# Fitting a minibinder to a VOC domain protein

The surface this binder covers is a patch of helix, strand and loop where acidic side chains lie among hydrophobic ones. It belongs to a VOC domain-containing protein from Pseudoalteromonadaceae.

Target sequence, possibly one domain of the protein: MRYLKTIIYVDNVEEVLDFYYQAFGLSAVEFTESADYGELNTGQVTLGFASHPYAQAQFKQSYIRSQPKQPALGFELTMLCNNVSESYDKAVAAGAEPLMPPCSKNEHTQAYVRAIDGTLVALVS

Starting minibinder, 63 residues: QRYSEEELAEIYLRVLEEVRAENPGASEKEVRRATFKRLAAEGYGFSARAQKRIQQRFAARRR

Here is the predicted structure of the unmutated complex.
């Protein structure tokens, strides 16, 4: 068995893919014509996004939808950055919610933002 | 980093042919996906909207 990808279910796939491109520089490598599914190049494991109708067609089970104005779901994405302060400013300028500004600890800098889909994102060096 | 869509479309087509030649028997979807991954690794980023527009331009030229 191999871990292939993570999929985050979101309200608007195109909008979220464009946000992750503007905020974190992650380029789209797949985006369906129906705009219900897409994937970002992370240089590692694939990060995917799908619409709620797309998800509900697959498994018929309800789930708690990630929303920016609700408590974050209990997971995070961690982004390795060359410059955390620049990455943080770029993400906020793209529409991310600031959560924890850049702070240095034990020779590492980290920050947190919430993506427009409500996902917790750590920026680390 | 600040490339016009026409410049990106030209670069896309060139790299697409390279990827296709390197991966005989791969599906068009697999070739396209690998092309965007290579372009991203080389510093040519694509938004979902730009990717969609480039695919439409390429499809029109295949006629």
């Amino acid at each position: 068995m191999r871990y292939l990808k993570t999929i985050i279910y979101v309200d608007n796939v195109e909008e979220v893919l464009d946000f992750y491109y503007q905020a974190f520089g992650l380029s789209a490598v797949e985006f369906t014509e129906s705009a219900d599914y897409g994937e970002l190049n992370t240089g590692q494991v694939t990060l995917g996004f799908a619409s709620h109708p797309y998800a509900q067609a697959q498994f018929k089970q309800s789930y708690i939808r990630s929303q920016p104005k609700q408590p974050a779901l209990g997971f995070e994405l961690t982004m390795l950055c060359n410059n955390v302060s620049e990455s943080y400013d770029k993400a906020v300028a793209a529409g991310a919610e600031p959560l924890m500004p850049p702070c240095s600890k034990n020779e590492h800098t980290q920050a947190y933002v919430r993506a427009i889909d409500g996902t917790l994102v750590a920026l680390v060096s | 980093q600040r490339y016009s869509e026409e410049e990106l479309a030209e670069i896309y087509l060139r790299v697409l042919e390279e990827v296709r030649a390197e991966n005989p028997g791969a599906s068009e979807k697999e070739v396209r996906r690998a092309t965007f991954k290579r372009l991203a690794a080389e510093g040519y980023g694509f938004s979902a909207r730009a990717q969609k527009r480039i695919q439409q331009r390429f499809a029109a030229r295949r006629r």

The target's helical side offers Glu14, Leu17, Asp18 and Tyr21. Its strands carry Val29, Glu30, Phe31, Glu39 and Asn41, with Ser27, Ala28 and Thr46 in loops. The binder meets them with its second and third helices and the connecting loop.

Every structure and binding outcome here is a computed prediction, and none is measured in an assay. Each step makes substitutions in the best design so far, called the reference.

## The target's acidic helix and its strands

Step 1 is R49Q. The binder's Arg49, in helix 3, forms salt bridges with target Glu14 and Asp18. Which word fits the variant's predicted binding, stronger or weaker?

Stronger, and R49Q enters the reference. Gln49 lies against Glu14 and hydrogen bonds to it. Binder Phe46 settles against target Ser27 but loses its backbone bond to Ala28. These contacts do not readily explain the gain.

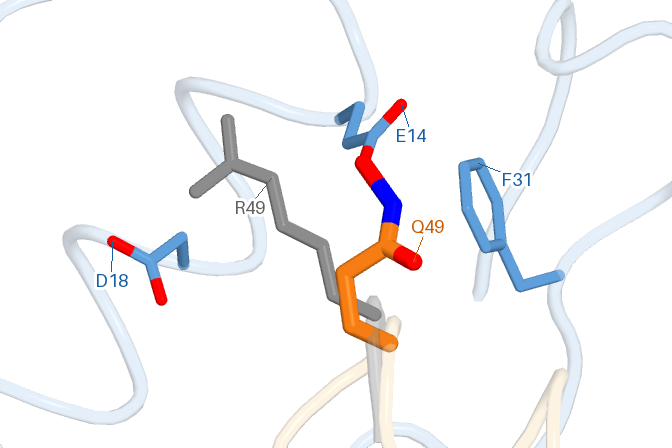
R49Q, with the old side chain gray, the new one orange, and target Glu14, Asp18 and Phe31 blue. Here and below, any dashes link polar atoms that lie close in one sampled model; only those that persist from model to model count as bonds in the text.

Step 2 pairs R33N with K37Q in helix 2. Binder Arg33 makes a salt bridge with target Glu39, and Lys37 rests on target Val29. Would the pair make modelled binding worse or better?

Far worse, so the reference stands. The binder cannot be placed with confidence. Removing positive charges beside acidic strands is a plausible cause, though neither substitution is tested alone.

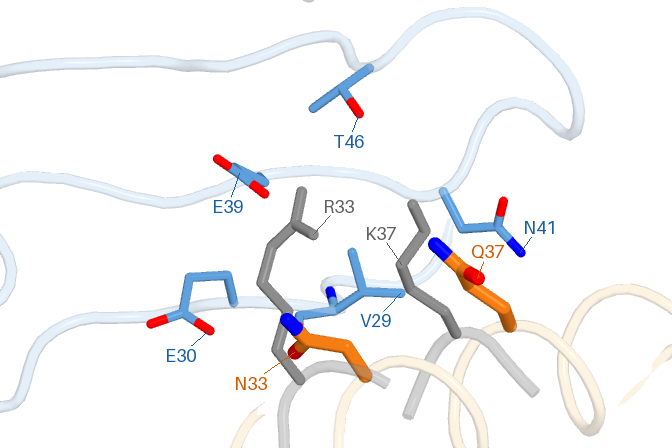
R33N and K37Q, with target Val29, Glu30, Glu39, Asn41 and Thr46.

Step 3 combines K37Y, A40Y and F46M. The outgoing residues touch target Val29, Asn41 and Ser27, respectively. Should we expect a boost in binding?

No, expect a steep decline, and the set is dropped. No reliable arrangement of the complex emerges, so contacts cannot tell us which substitution is responsible.

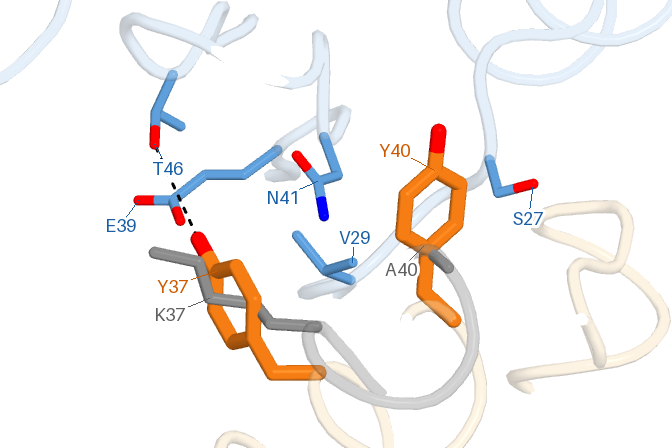
A40Y and K37Y, with target Ser27, Val29, Glu39, Asn41 and Thr46.

Step 4 joins K37Y to A48V. Binder Lys37 touches target Val29, while Ala48, at the start of helix 3, touches target Leu17 and Phe31. Is this a predicted downgrade from the reference?

No, an upgrade, and both are kept. Tyr37 lies against target Val29 and Asn41 and hydrogen bonds to Glu39 and Thr46. Val48 retains alanine's packing partners and adds target Glu14, Ala28 and Asp18. Binder Lys52 gains a salt bridge to Glu14. Both new side chains seem to cover the surface more fully, and tyrosine at 37 is evidently not enough by itself to explain step 3.

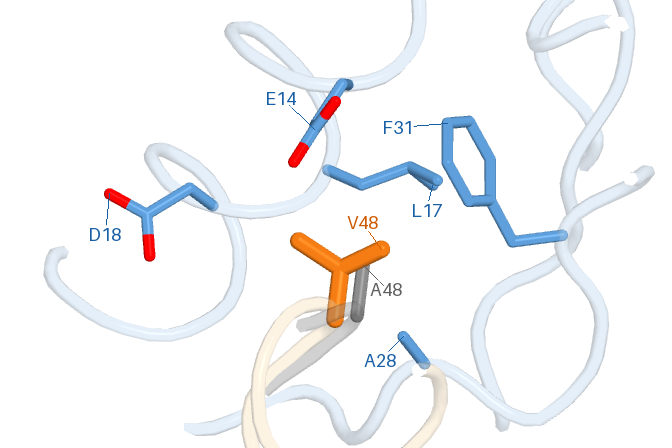
A48V, with target Glu14, Leu17, Asp18, Ala28 and Phe31.

## Around target Ser27 and Ala28

Step 5 is A40Q alone, replacing a helix 2 alanine that touches target Asn41. Is computed binding stronger or weaker?

Weaker, so Ala40 stays. Gln40 reaches target Ser27 and hydrogen bonds to Asn41 and the Ala28 backbone. However, binder Phe46 loses its Ser27 packing and Ala28 backbone bond, and Tyr37 loses its bond to target Glu39. The displaced contacts may be worth more than the new ones in this setting.

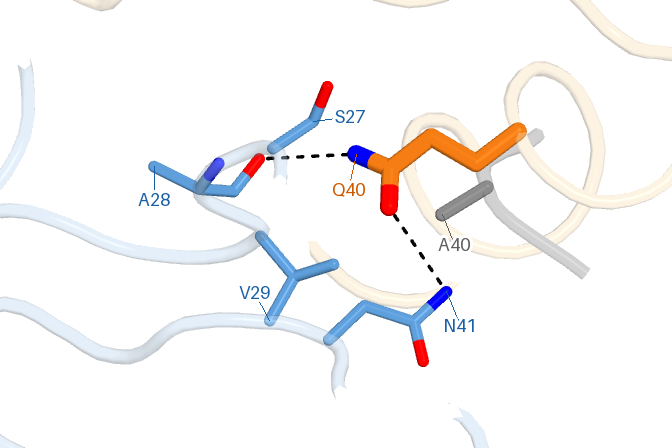
A40Q, with target Ser27, Ala28, Val29 and Asn41.

Step 6 brings F46M and V48I. In the binder's loop, Phe46 lies along target Ser27, Ala28 and Val29, bonding to the first two through its backbone. Val48 sits between the target helix and Phe31. Would the binder be predicted to do worse or better?

Worse, and neither is kept. Met46 holds only the backbone bond to Ser27, and Ile48 packs only against Phe31. Isoleucine may be too large for the space, or methionine a poor stand-in for the ring.

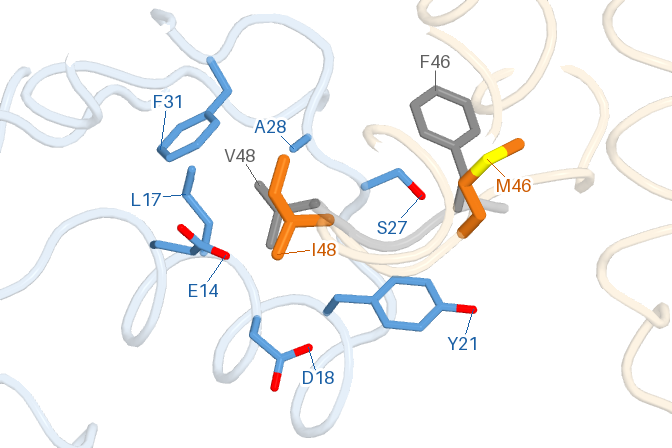
V48I and F46M, with target Leu17, Asp18, Tyr21, Ser27, Ala28 and Phe31.

Step 7 tries F46A with Q49N. Binder Phe46 covers that same stretch, while Gln49 now only grazes target Glu14 and Asp18. Should we expect tighter binding?

No, the prediction falls sharply and the reference is unchanged. The binder has no dependable placement. Since Gln49 touches so little, the missing ring is the likelier cause.

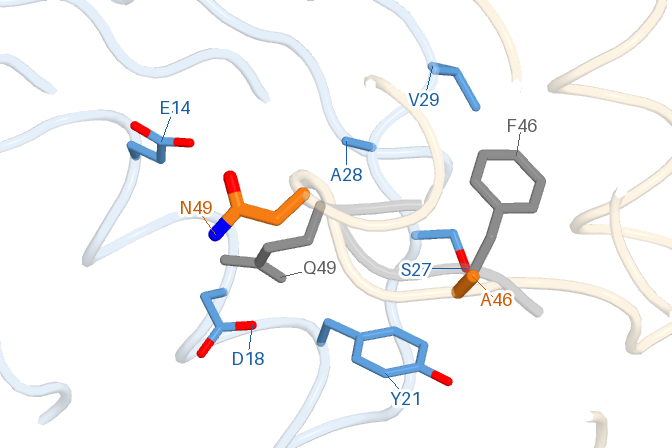
F46A and Q49N, with target Glu14, Asp18, Tyr21, Ser27, Ala28 and Val29.

Step 8 couples F46L with Q55V, replacing the ring beside target Ser27 to Val29 and a helix 3 glutamine that brushes target Phe31. Should the modelled variant count as a downgrade?

Yes, and it is set aside. Leu46 only skims target Tyr21, Ser27 and Ala28, without the backbone bonds, and Val55 makes no lasting contact. Phenylalanine's shape may help seat the loop in a way that hydrophobicity alone does not.

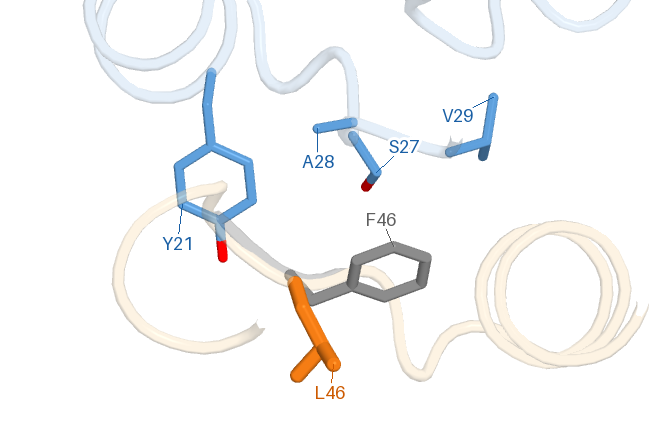
F46L, with target Tyr21, Ser27, Ala28 and Val29.

## Target Phe31 and the neighboring helix

Step 9 makes Q49I and Q55R. Both binder glutamines touch lightly, Gln49 at target Glu14 and Asp18, and Gln55 at target Phe31. Is predicted binding stronger or weaker?

Stronger, and both carry forward. Ile49 just brushes Asp18, while Arg55 hydrogen bonds to the Phe31 backbone. Arginine's reach and positive charge may suit this acidic surface, although the credit cannot be divided.

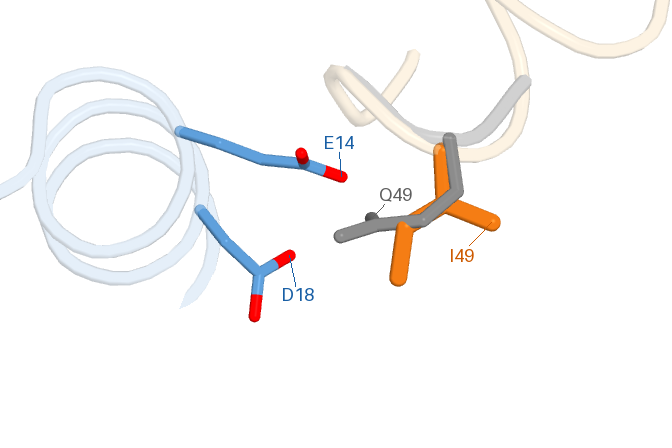
Q49I, with target Glu14 and Asp18.

Step 10 combines A40Q, E42Q and Q51M. Binder Ala40 touches target Asn41, Glu42 has no regular partner, and Gln51 skims target Ala28 through Phe31. Would these make computed binding worse or better?

Better, and all three join the reference. Gln40 repeats its contacts from step 5, with the same losses nearby. Gln42 stays clear of the target, while Met51 and binder Phe36 now press against target Phe31. Because A40Q alone is unfavorable in step 5, the gain plausibly comes from covering Phe31 or shedding a negative charge.

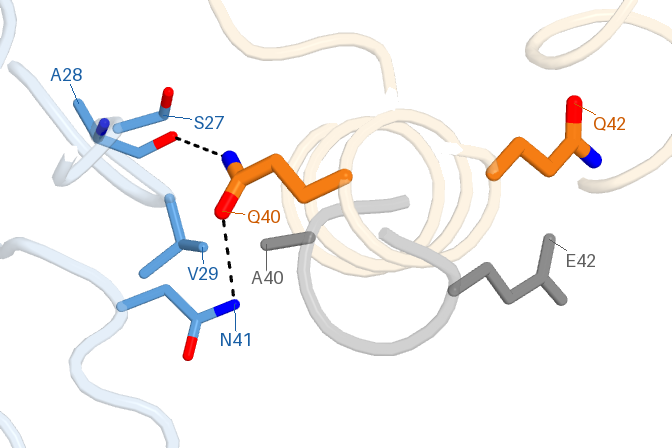
A40Q and E42Q, with target Ser27, Ala28, Val29 and Asn41.

Step 11 is K29Q with I49F. Binder Lys29, in helix 2, forms a salt bridge with target Glu30, and Ile49 now rests against target Glu14 and Asp18. Should we expect a boost?

Yes, a boost is predicted, and both are adopted. Gln29 hardly reaches Glu30, Phe49 lies against Glu14 and Asp18, and binder Lys52 adds packing on Glu14. Acidic side chains have carbon stems, which a broad ring may cover well.

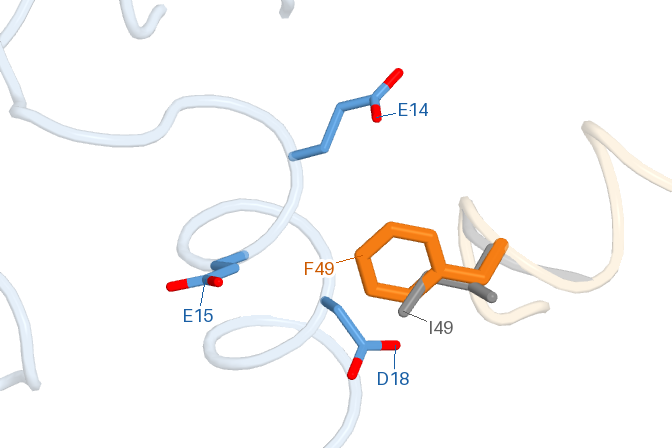
I49F, with target Glu14, Glu15 and Asp18.

## The charged edges of the interface

Step 12 pairs Y37Q with K52Y. Binder Tyr37 rests on target Val29 and Asn41. Lys52 touches target Phe31 and forms a salt bridge with Glu14. Is the variant a predicted downgrade?

Yes, a large one, and it is discarded. The position of the binder becomes uncertain. Losing the ring at 37, the charge at 52, or both could account for this.

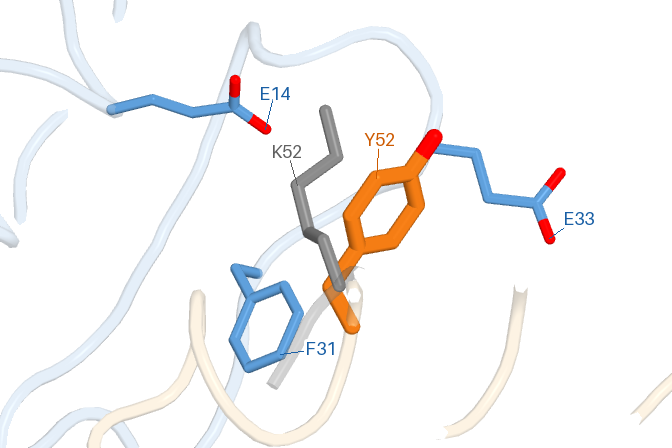
K52Y, with the variant laid onto the reference's pose beside target Glu14, Phe31 and Glu33.

Step 13 tries R32H and Y37F in helix 2. Binder Arg32 forms a salt bridge with target Glu30, and Tyr37 still covers target Val29 and Asn41. Stronger or weaker binding, in the prediction?

Much weaker, so the reference holds. There is no trustworthy bound structure to inspect. Histidine is shorter than arginine and mostly neutral, and phenylalanine lacks tyrosine's hydroxyl, so either may fit these polar strands less well.

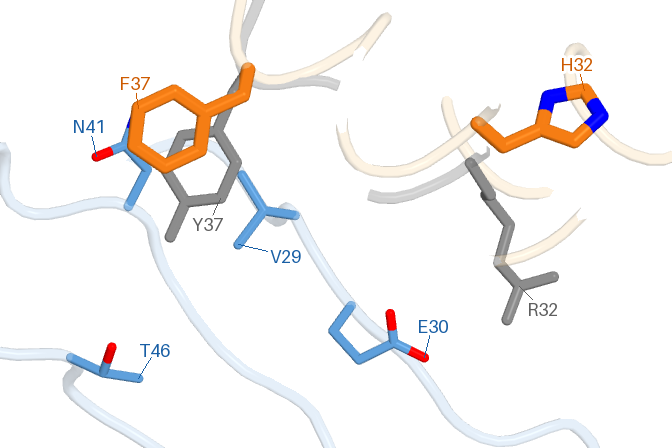
Y37F and R32H, with target Val29, Glu30, Asn41 and Thr46.

Step 14 makes F49Y and R55N. Binder Phe49 lies on target Glu14 and Asp18, and Arg55 now leans on target Phe31. Would modelled binding get worse or better?

Far worse, and neither is retained. Tyr49 keeps the same partners, but Asn55 loses steady contact. Binder Phe36 also leaves Phe31, and binder Ser47 loses a hydrogen bond to Asp18. Uncovering Phe31 is a reasonable explanation, though the added hydroxyl could contribute.

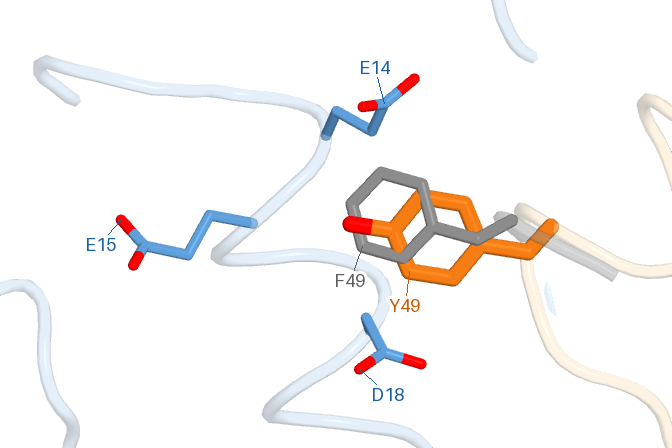
F49Y, with target Glu14, Glu15 and Asp18.

Step 15 combines R32T and R33E. These binder arginines form salt bridges with target Glu30 and Glu39, respectively. Should we expect improved binding?

No, expect a large decline, which leaves the reference in place. Thr32 finds no stable partner, and Glu33 sits close to both target glutamates. Lost salt bridges and repulsion between like charges probably outweigh the extra packing gained by binder Met51.

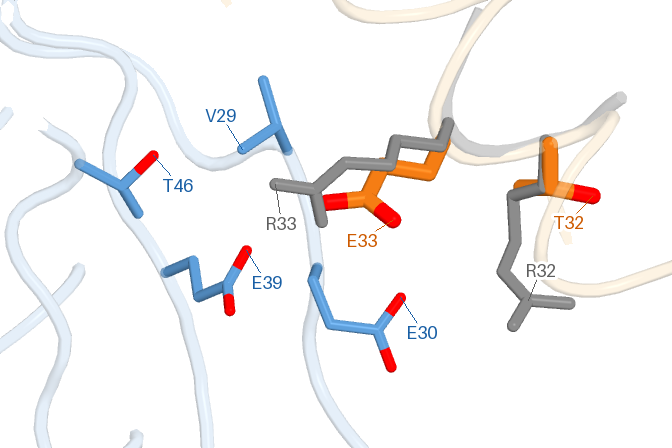
R33E and R32T, with target Val29, Glu30, Glu39 and Thr46.

Step 16 pairs Q1F with R33L. Gln1, at the binder's N terminus, hydrogen bonds to target Tyr21, and Arg33 pairs with target Glu39. Does the prediction make this a downgrade?

Yes, by a wide margin, and both are rejected. Phe1 has no consistent contact, while Leu33 touches target Val29 but cannot form the salt bridge. Together with steps 2 and 15, this suggests that the charge at 33 matters, although that position never changes alone.

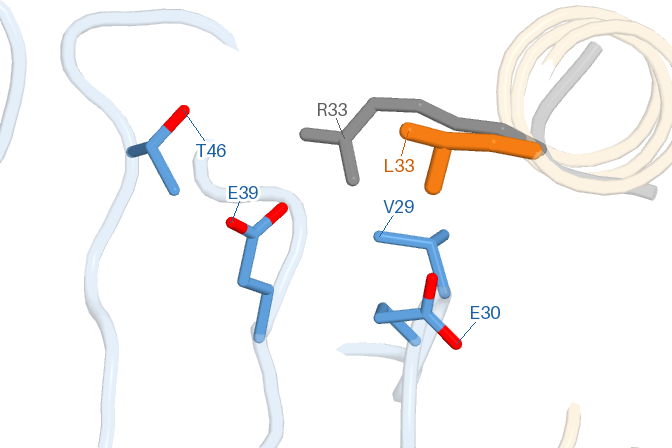
R33L, with target Val29, Glu30, Glu39 and Thr46.

## The whole interface

The best design is the reference from step 11, which differs from the start by K29Q, K37Y, A40Q, E42Q, A48V, R49F, Q51M and Q55R. It is predicted to bind far better than the starting design, with a confidently modelled interface.

Final sequence: QRYSEEELAEIYLRVLEEVRAENPGASEQEVRRATFYRLQAQGYGFSVFAMKRIRQRFAARRR

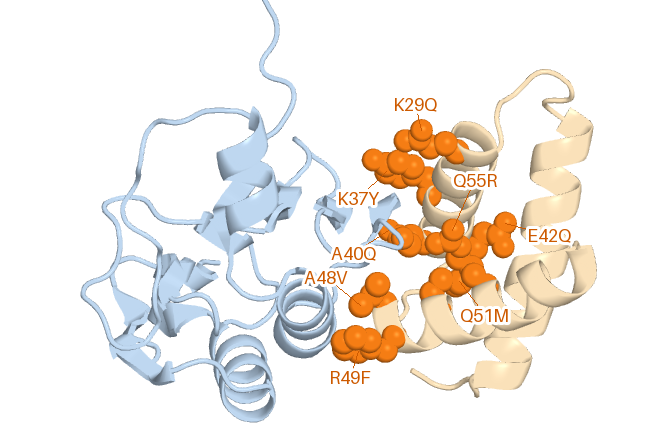
The final complex, with the target pale blue, the binder pale orange, and side chains that differ from the start as orange spheres.

Along the strands, the predictions favor binder arginines at 32 and 33 facing target Glu30 and Glu39, and tyrosine at 37 over target Val29 and Asn41. Around target Phe31 they favor a cover of rings and long side chains, supplied by binder Phe36, Met51, Lys52 and Arg55. They also favor phenylalanine at 46 in the binder's loop, a compact valine at 48 against target Leu17, and phenylalanine at 49 over target Glu14 and Asp18. Glutamine at 40 appears in a winning design only alongside other substitutions.

Most of these preferences are inferred from combined substitutions. With that caution, the predictions argue against removing or reversing the charges at 32 and 33, replacing the rings at 37 and 46, going larger than valine at 48, and shortening the side chain at 55.